Client: The target is the restriction system protein Mrr-like N-terminal domain-containing protein from Limosilactobacillus. Its site mixes greasy side chains with charged and polar ones, so a binder must cover the former without stranding the latter away from water.

Target sequence: MFEYENLPRDKKEDYLELAILKYLQIVQEPVERAQVLAYLSEHDIFLPHEEFEPNSNGTDLKIKPRFSFALTSLEHAGLIYHPQHGIMALTDLGNKVRTSDTHIVKELVRSGWRKYNANKDKK

Starting binder, 93 residues: DPAIFRRYGLSEEQSREIERRFDERFPAFKERYGDDFTAQDAVALLFAIFRPVATPEQARGLNRFADTLAEEARRRGLNAAQFVALYRREAGQ

Modelled complex:
Amino acid sequence: MFEYENLPRDKKEDYLELAILKYLQIVQEPVERAQVLAYLSEHDIFLPHEEFEPNSNGTDLKIKPRFSFALTSLEHAGLIYHPQHGIMALTDLGNKVRTSDTHIVKELVRSGWRKYNANKDKK
Amino acid sequence: DPAIFRRYGLSEEQSREIERRFDERFPAFKERYGDDFTAQDAVALLFAIFRPVATPEQARGLNRFADTLAEEARRRGLNAAQFVALYRREAGQ
């Protein structure tokens, strides 16, 4: 049973953010986006297989918008950064945060988006 | 009976490297997760260990093995230390 597919939209975003963060905390090295997607797609217990099928137009994977949003959220939260295009790594904060403290991760994401949106409006 | 990795087509050298990588990561894994351990944590650990060592074909079998162990750990409510004991038993260590 895929716990993910029964979650409301905002909980699906939280689920992916935590799954990605947990993986990076275990790996302890920079990783390609493709490696993270392989992790998520190659294990049946987390996400339904159809999330990794092409969208209706065949242009990208069904999961891609939510996956990309989760990565952006983690970056705005100060939990990951991209040392090179397509490669992600943990910040010091990202390595220290406990993924069991889901409210803390959620607050960091919310605060990061708020800060980003405020700065974007200033130009 | 250490044959599980031969079952998935791993050489003895690949199996020893997986054992070394697991042993390197276990203390930090146990400390970080302890009783907050989840099936996702199990899969992340084993994926990180298997992926650099296994070929793509070997990895498919190992990923199913990891999923099976992670699901058993979830069903039984195992913590991180208990998961490691399960893994060592099933891997034949």

Consultant: The structures and binding effects discussed here are model predictions, not experimental findings. Each mutant is built on and compared with the reference, the best design so far. Replacements are always in the binder, and I mark the target's residues as such.

Client: Is F29N/D36H likely to be harmful to binding?

Consultant: No, it is predicted to be very beneficial, and it becomes the reference. In helix 2, Asn29 keeps phenylalanine's contact with target Ile26 and adds a hydrogen bond to its backbone. In the loop, His36 gives up aspartate's bonds to target Arg98 and Ser100 and only grazes target Lys22. Binder Arg25 gains a salt bridge to target Glu29. The new backbone bond may help, but neither replacement is tested alone.

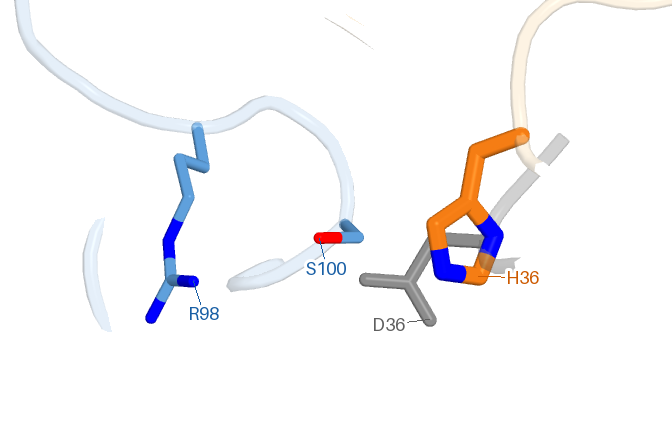
D36H near target Arg98 and Ser100, with the old side chain gray, the new one orange and target residues blue. Throughout, dashed lines are the polar contacts of just the one model drawn; only those that persist from model to model count as bonds in the text.

Client: What's the binding outcome of D41Y?

Consultant: A large predicted reduction. Asp41, in helix 3, forms a salt bridge with target Lys22 and touches target Ile26. The mutant has no reliable pose, but a bulky, neutral ring presumably cannot replace that charge pairing.

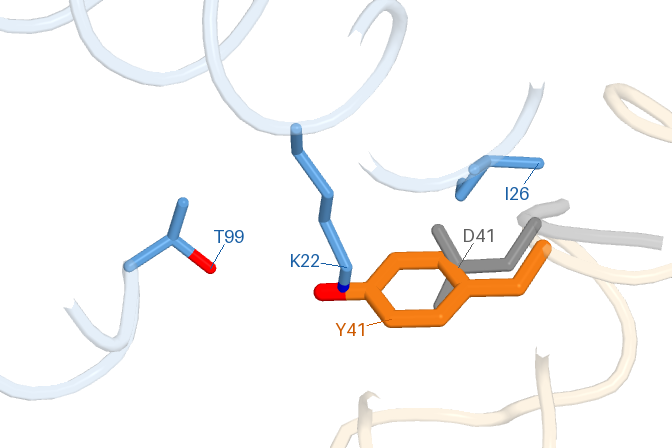
D41Y laid onto the reference pose, near target Lys22, Ile26 and Thr99.

Client: Explain how R32H changes binding.

Consultant: It sharply erodes predicted binding. Arg32 extends from helix 2 to lie against target Gln25 and hydrogen-bond with target Asn95. Histidine hardly reaches either, suggesting that length matters here.

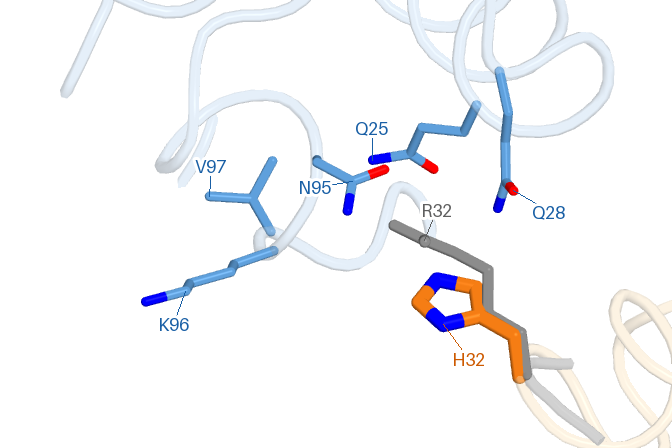
R32H near target Gln25, Gln28 and Asn95.

Client: F47Y: keep or toss, binding-wise?

Consultant: Keep; modelled binding improves, making this the reference. Phe47, in helix 3, rests against target Tyr23, Ala38, Tyr39 and His43, whereas Tyr47 holds no lasting contact. Elsewhere, binder Arg21 gains a salt bridge to target Glu29, and binder Arg25 and Arg32 gain hydrogen bonds. The benefit may be indirect, since the local contacts don't explain it.

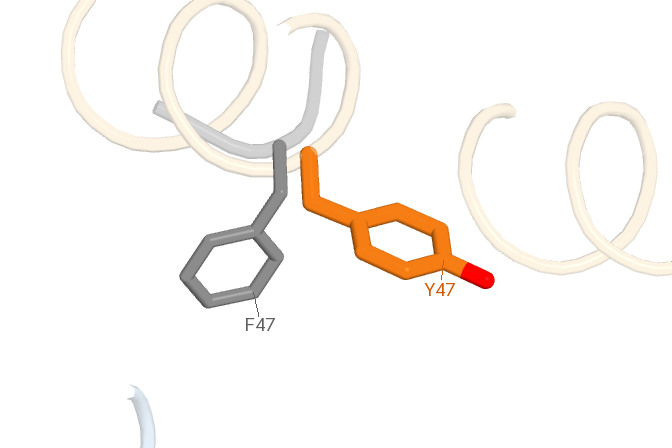
F47Y, with the old binder laid onto the new pose and no target residue near enough to draw.

Client: What does R25N/R32K do to affinity for the target?

Consultant: It greatly reduces predicted affinity. Arg25, in helix 2, bonds to the target's Val27 backbone and Glu29, while Arg32 bonds to target Gln25 and Asn95. The mutant cannot be placed with confidence. Shorter side chains with fewer hydrogen-bond donors probably cannot sustain this network.

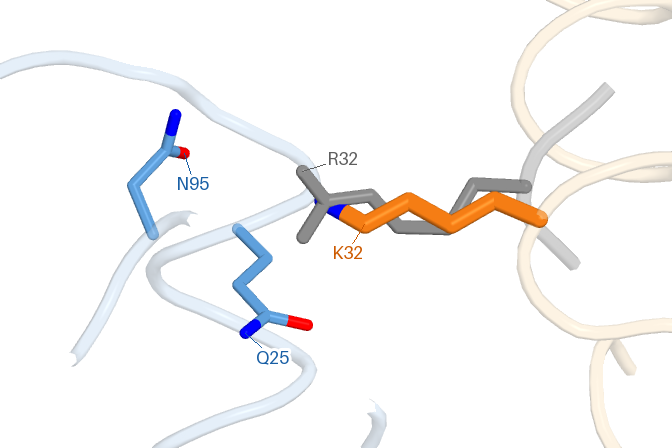
R32K near target Gln25 and Asn95.

Client: Is R25V likely to harm binding?

Consultant: Yes, severe harm is predicted, and the pose is uncertain. Valine's short hydrocarbon side chain can supply neither arginine's salt bridge to target Glu29 nor its hydrogen bond to the target's Val27 backbone, which may explain the loss.

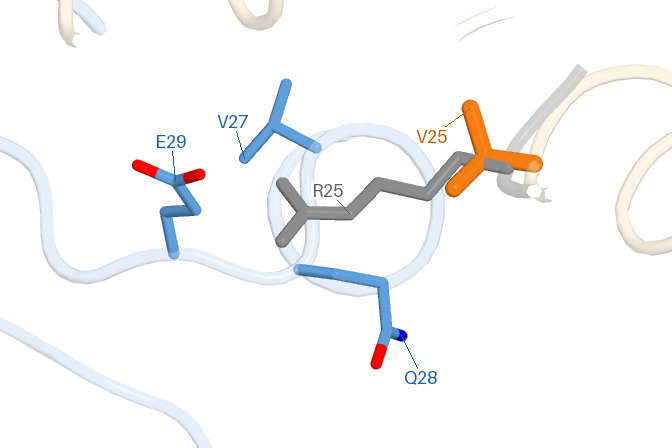
R25V near target Val27, Gln28 and Glu29.

Client: What's the binding outcome of R25K/R32Q?

Consultant: A large computed reduction. Lys25 preserves the links to target Val27 and Glu29, but Gln32 retains only the bond to the target's Asn95 backbone. Binder Asn29 and Tyr33 also stop packing against target Ile26. Given R32H, I suspect position 32, though this pair doesn't isolate it.

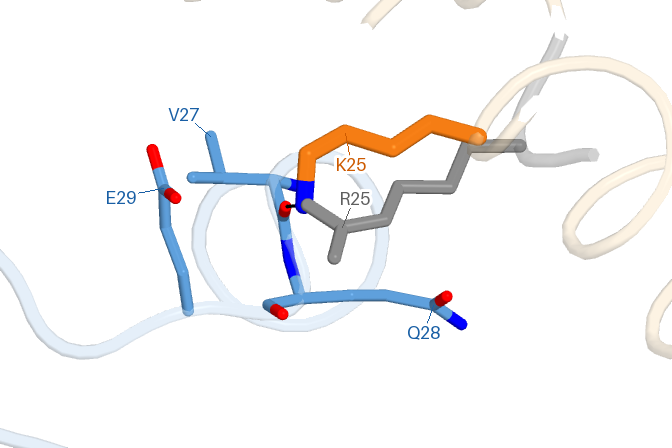
R25K near target Val27, Gln28 and Glu29.

Client: Briefly, how does D41Y change binding on the current reference?

Consultant: Again it badly erodes predicted binding. Here Asp41 hydrogen-bonds to target Tyr39 besides pairing with target Lys22, and tyrosine leaves no trustworthy pose. A compact carboxylate seems suited to serving both partners.

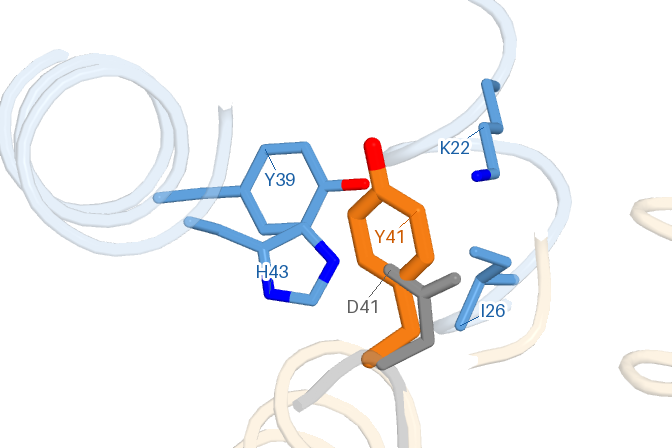
D41Y laid onto the reference pose, near target Lys22, Ile26, Tyr39 and His43.

Client: Y33T/Q40D: keep or toss?

Consultant: Toss; expected binding is far worse. Tyr33, in helix 2, covers target Lys22 and Ile26 and bonds to target Gln25 and Thr99. Gln40, in helix 3, touches target His43. The mutant's placement is unresolved. Losing the ring could uncover the patch, but the added negative charge may also contribute.

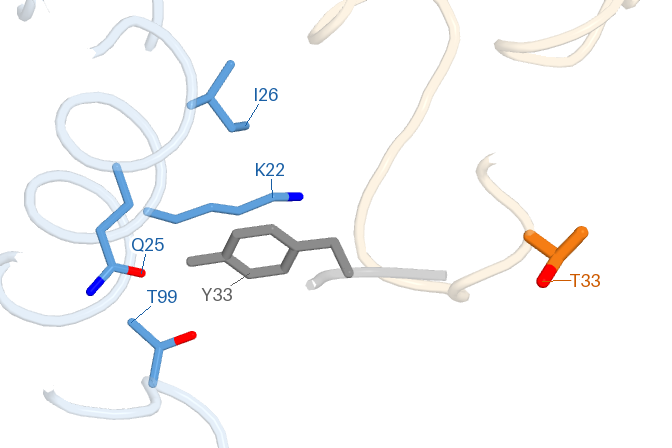
Y33T laid onto the reference pose, near target Lys22, Gln25, Ile26 and Thr99.

Client: What does Q40L/L45V do to affinity?

Consultant: It lowers predicted affinity steeply. Both helix 3 positions keep their partners, Leu40 meeting target His43 and Val45 meeting target Ile26, but the pose shifts and binder Tyr33 loses its bond to target Thr99. Perhaps the shorter valine makes the binder resettle, although either replacement could be responsible.

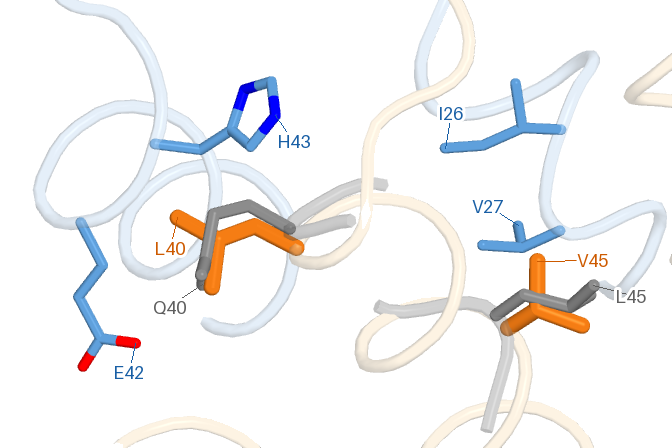
Q40L/L45V near target Ile26, Val27, Glu42 and His43.

Client: Is N29A/L45I likely to be harmful?

Consultant: Yes, it is predicted to be very harmful. Ala29 loses asparagine's packing and backbone bond at target Ile26. Ile45 still touches that residue, but the binder moves, and its Arg21 and Arg25 lose their salt bridges to target Glu29. Isoleucine, like valine, branches close to the backbone and may fit less well than leucine; the missing amide is equally plausible as a cause.

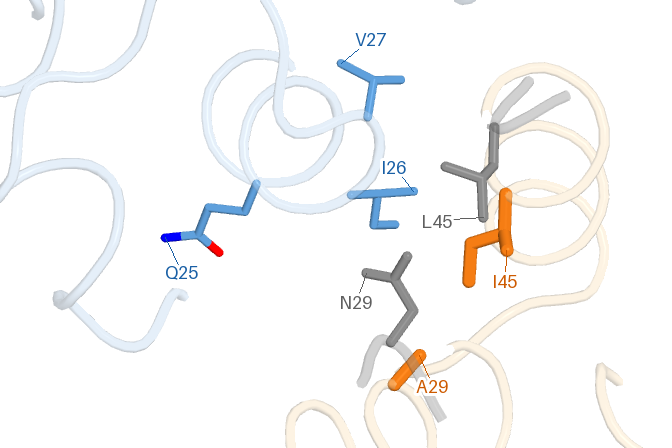
N29A/L45I near target Gln25, Ile26 and Val27.

Client: What's the outcome of R21H/D41S?

Consultant: A large drop in modelled binding, with no dependable pose. Arg21, in helix 2, pairs with target Glu29, and Asp41 with target Lys22. Serine and a mostly neutral histidine probably forfeit both salt bridges.

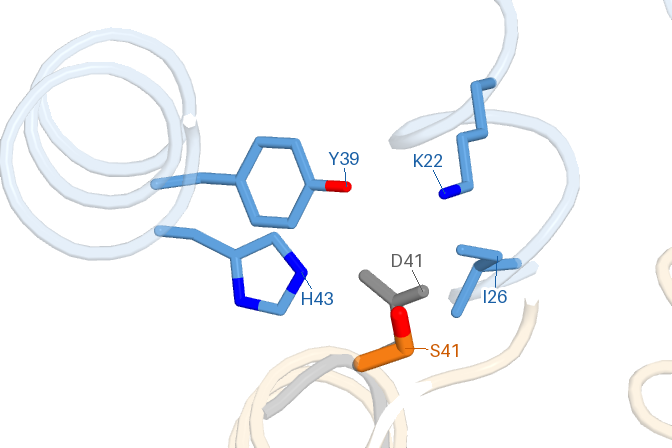
D41S laid onto the reference pose, near target Lys22, Ile26, Tyr39 and His43.

Client: How does A44Y change binding?

Consultant: It strongly erodes predicted binding. Ala44, in helix 3, sits against target Tyr39. Tyrosine adds contact with target Tyr23 and a hydrogen bond to target Glu42, but binder Leu45 leaves target Ile26 and binder Arg51 loses its salt bridge to target Glu32. The ring may act as a wedge, gaining contacts at its neighbours' expense.

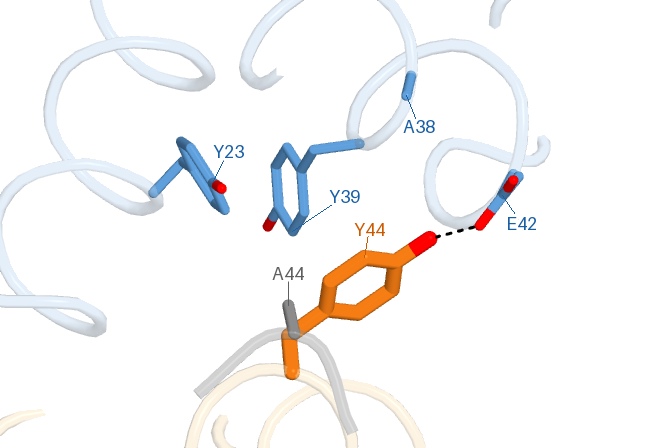
A44Y near target Tyr23, Ala38, Tyr39 and Glu42.

Client: N29L/F37W: keep or toss?

Consultant: Toss; computed binding worsens greatly. Leu29 and the loop's Trp37 both still touch target Ile26, but leucine cannot make asparagine's hydrogen bond to its backbone, and both salt bridges to target Glu29 disappear. The lost amide, the larger ring or both could be at fault.

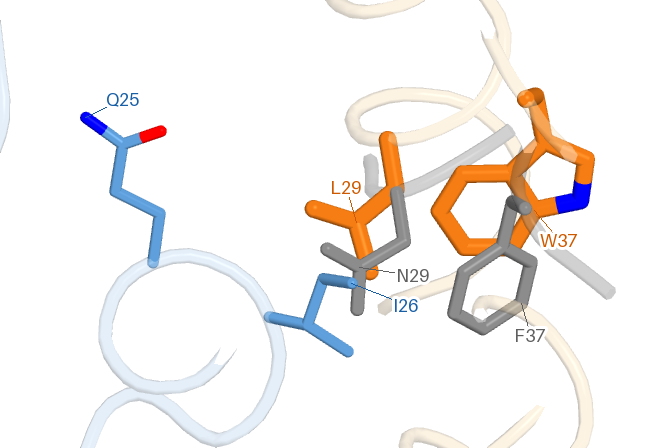
N29L/F37W near target Gln25 and Ile26.

Client: What does R51S do to affinity?

Consultant: It leaves predicted affinity about the same, so the reference stands. Arg51, in helix 3, pairs with target Glu32 and bonds to target Gln35. Serine does neither, while binder Leu45 gains contact with target Val27. That salt bridge may be worth little, as is common when water competes for the charges.

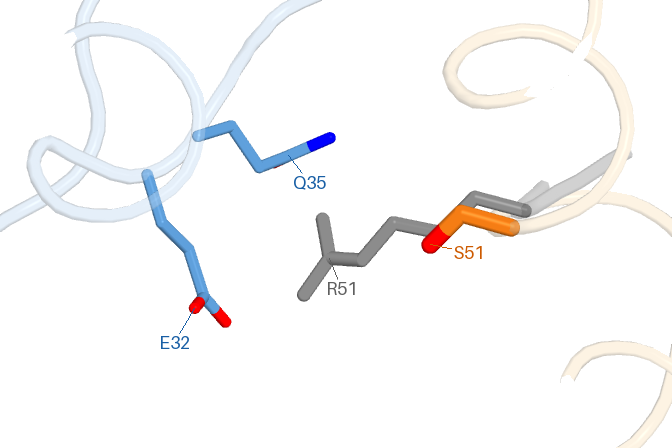
R51S near target Glu32 and Gln35.

Client: Is F37G likely to harm binding?

Consultant: Yes, the predicted harm is large. Phe37 lies against target Ile26, and with glycine no convincing pose emerges. Removing the ring probably takes away hydrophobic cover and loosens the loop.

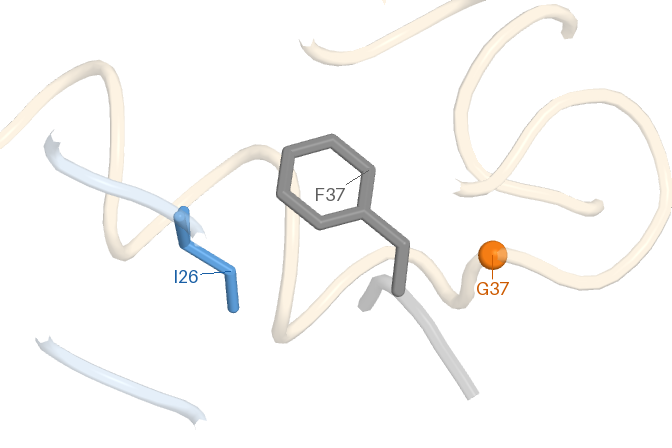
F37G near target Ile26.

Client: What's the binding outcome of T38S/A44Y?

Consultant: A large predicted reduction. Loop position 38 has no stable target contact with either side chain. Tyr44 again reaches target Tyr23 as well as Tyr39, while binder Asn29 loses its backbone bond and binder Arg21 and Arg25 lose their salt bridges. Since A44Y fares poorly alone, its bulk is the likelier cause.

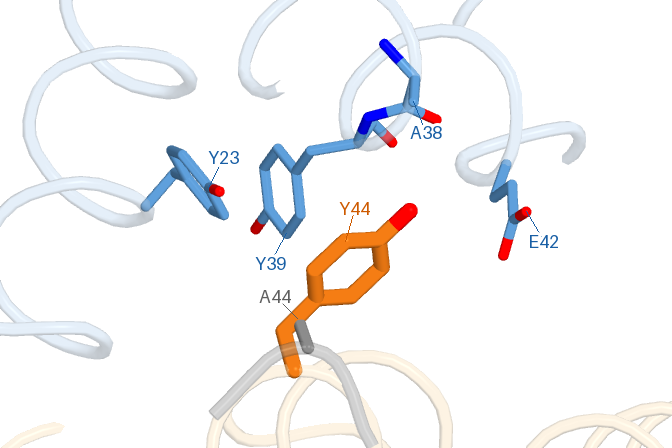
A44Y near target Tyr23, Ala38, Tyr39 and Glu42.

Client: Explain briefly how Y33F/P52R changes binding.

Consultant: It boosts predicted binding and becomes the reference. Phe33 gives up tyrosine's hydrogen bonds to target Gln25 and Thr99, but its ring lies across target Lys22, Gln25 and Ile26. In helix 3, Pro52 only brushes target Glu29, whereas Arg52 forms a salt bridge with it and bonds to the target's Pro30 backbone. Binder Arg25 loses its bonds to target Val27 and Glu29, so Arg52 may take over part of its role. The two replacements' contributions cannot be separated.

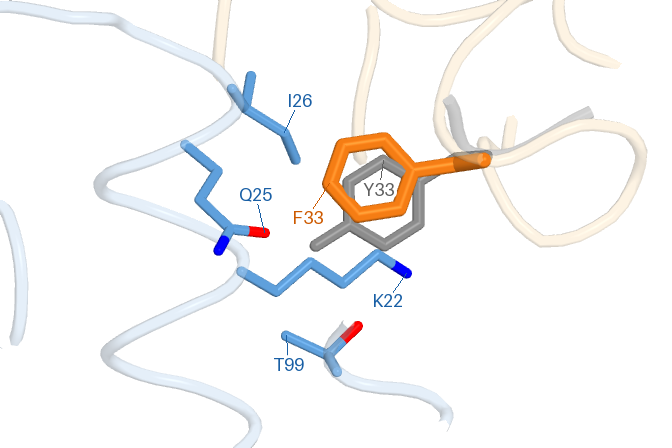
Y33F near target Lys22, Gln25, Ile26 and Thr99.

Client: Which design is best overall?

Consultant: The one carrying F29N/Y33F/D36H/F47Y/P52R, predicted to bind far better than the start, with a confidently modelled interface.

Its sequence: DPAIFRRYGLSEEQSREIERRFDERFPANKERFGDHFTAQDAVALLYAIFRRVATPEQARGLNRFADTLAEEARRRGLNAAQFVALYRREAGQ

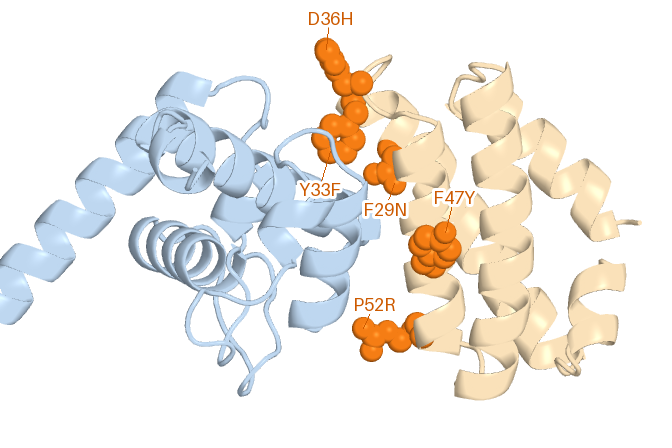
The whole final complex, with the target pale blue, the binder pale orange and side chains that differ from the start as orange spheres.

Client: What does this target want from a binder?

Consultant: The predictions favor a snug hydrophobic cover over target Ile26, supplied by binder Phe33, Phe37 and Leu45, with the small amide of binder Asn29 bonding to the backbone there. Around that centre, they favor an acid at position 41 for target Lys22 and Tyr39, and a long arginine at 32 for target Gln25 and Asn95.

Arginines also suit the region around target Glu29. Binder Arg21 and Arg52 pair with it, and binder Arg25 rests on target Gln28; every mutant replacing Arg25 fares much worse, although all precede Arg52. Position 44 is best left small against target Tyr39, while position 51 tolerates serine.

The predictions argue against tyrosine at 41 or 44, shortening 32 and stripping the ring from 37. Less certainly, because the evidence comes from pairs, they disfavor alanine or leucine at 29 and valine or isoleucine at 45. Extra contacts appear to be a poor trade when they disturb the fit around target Ile26.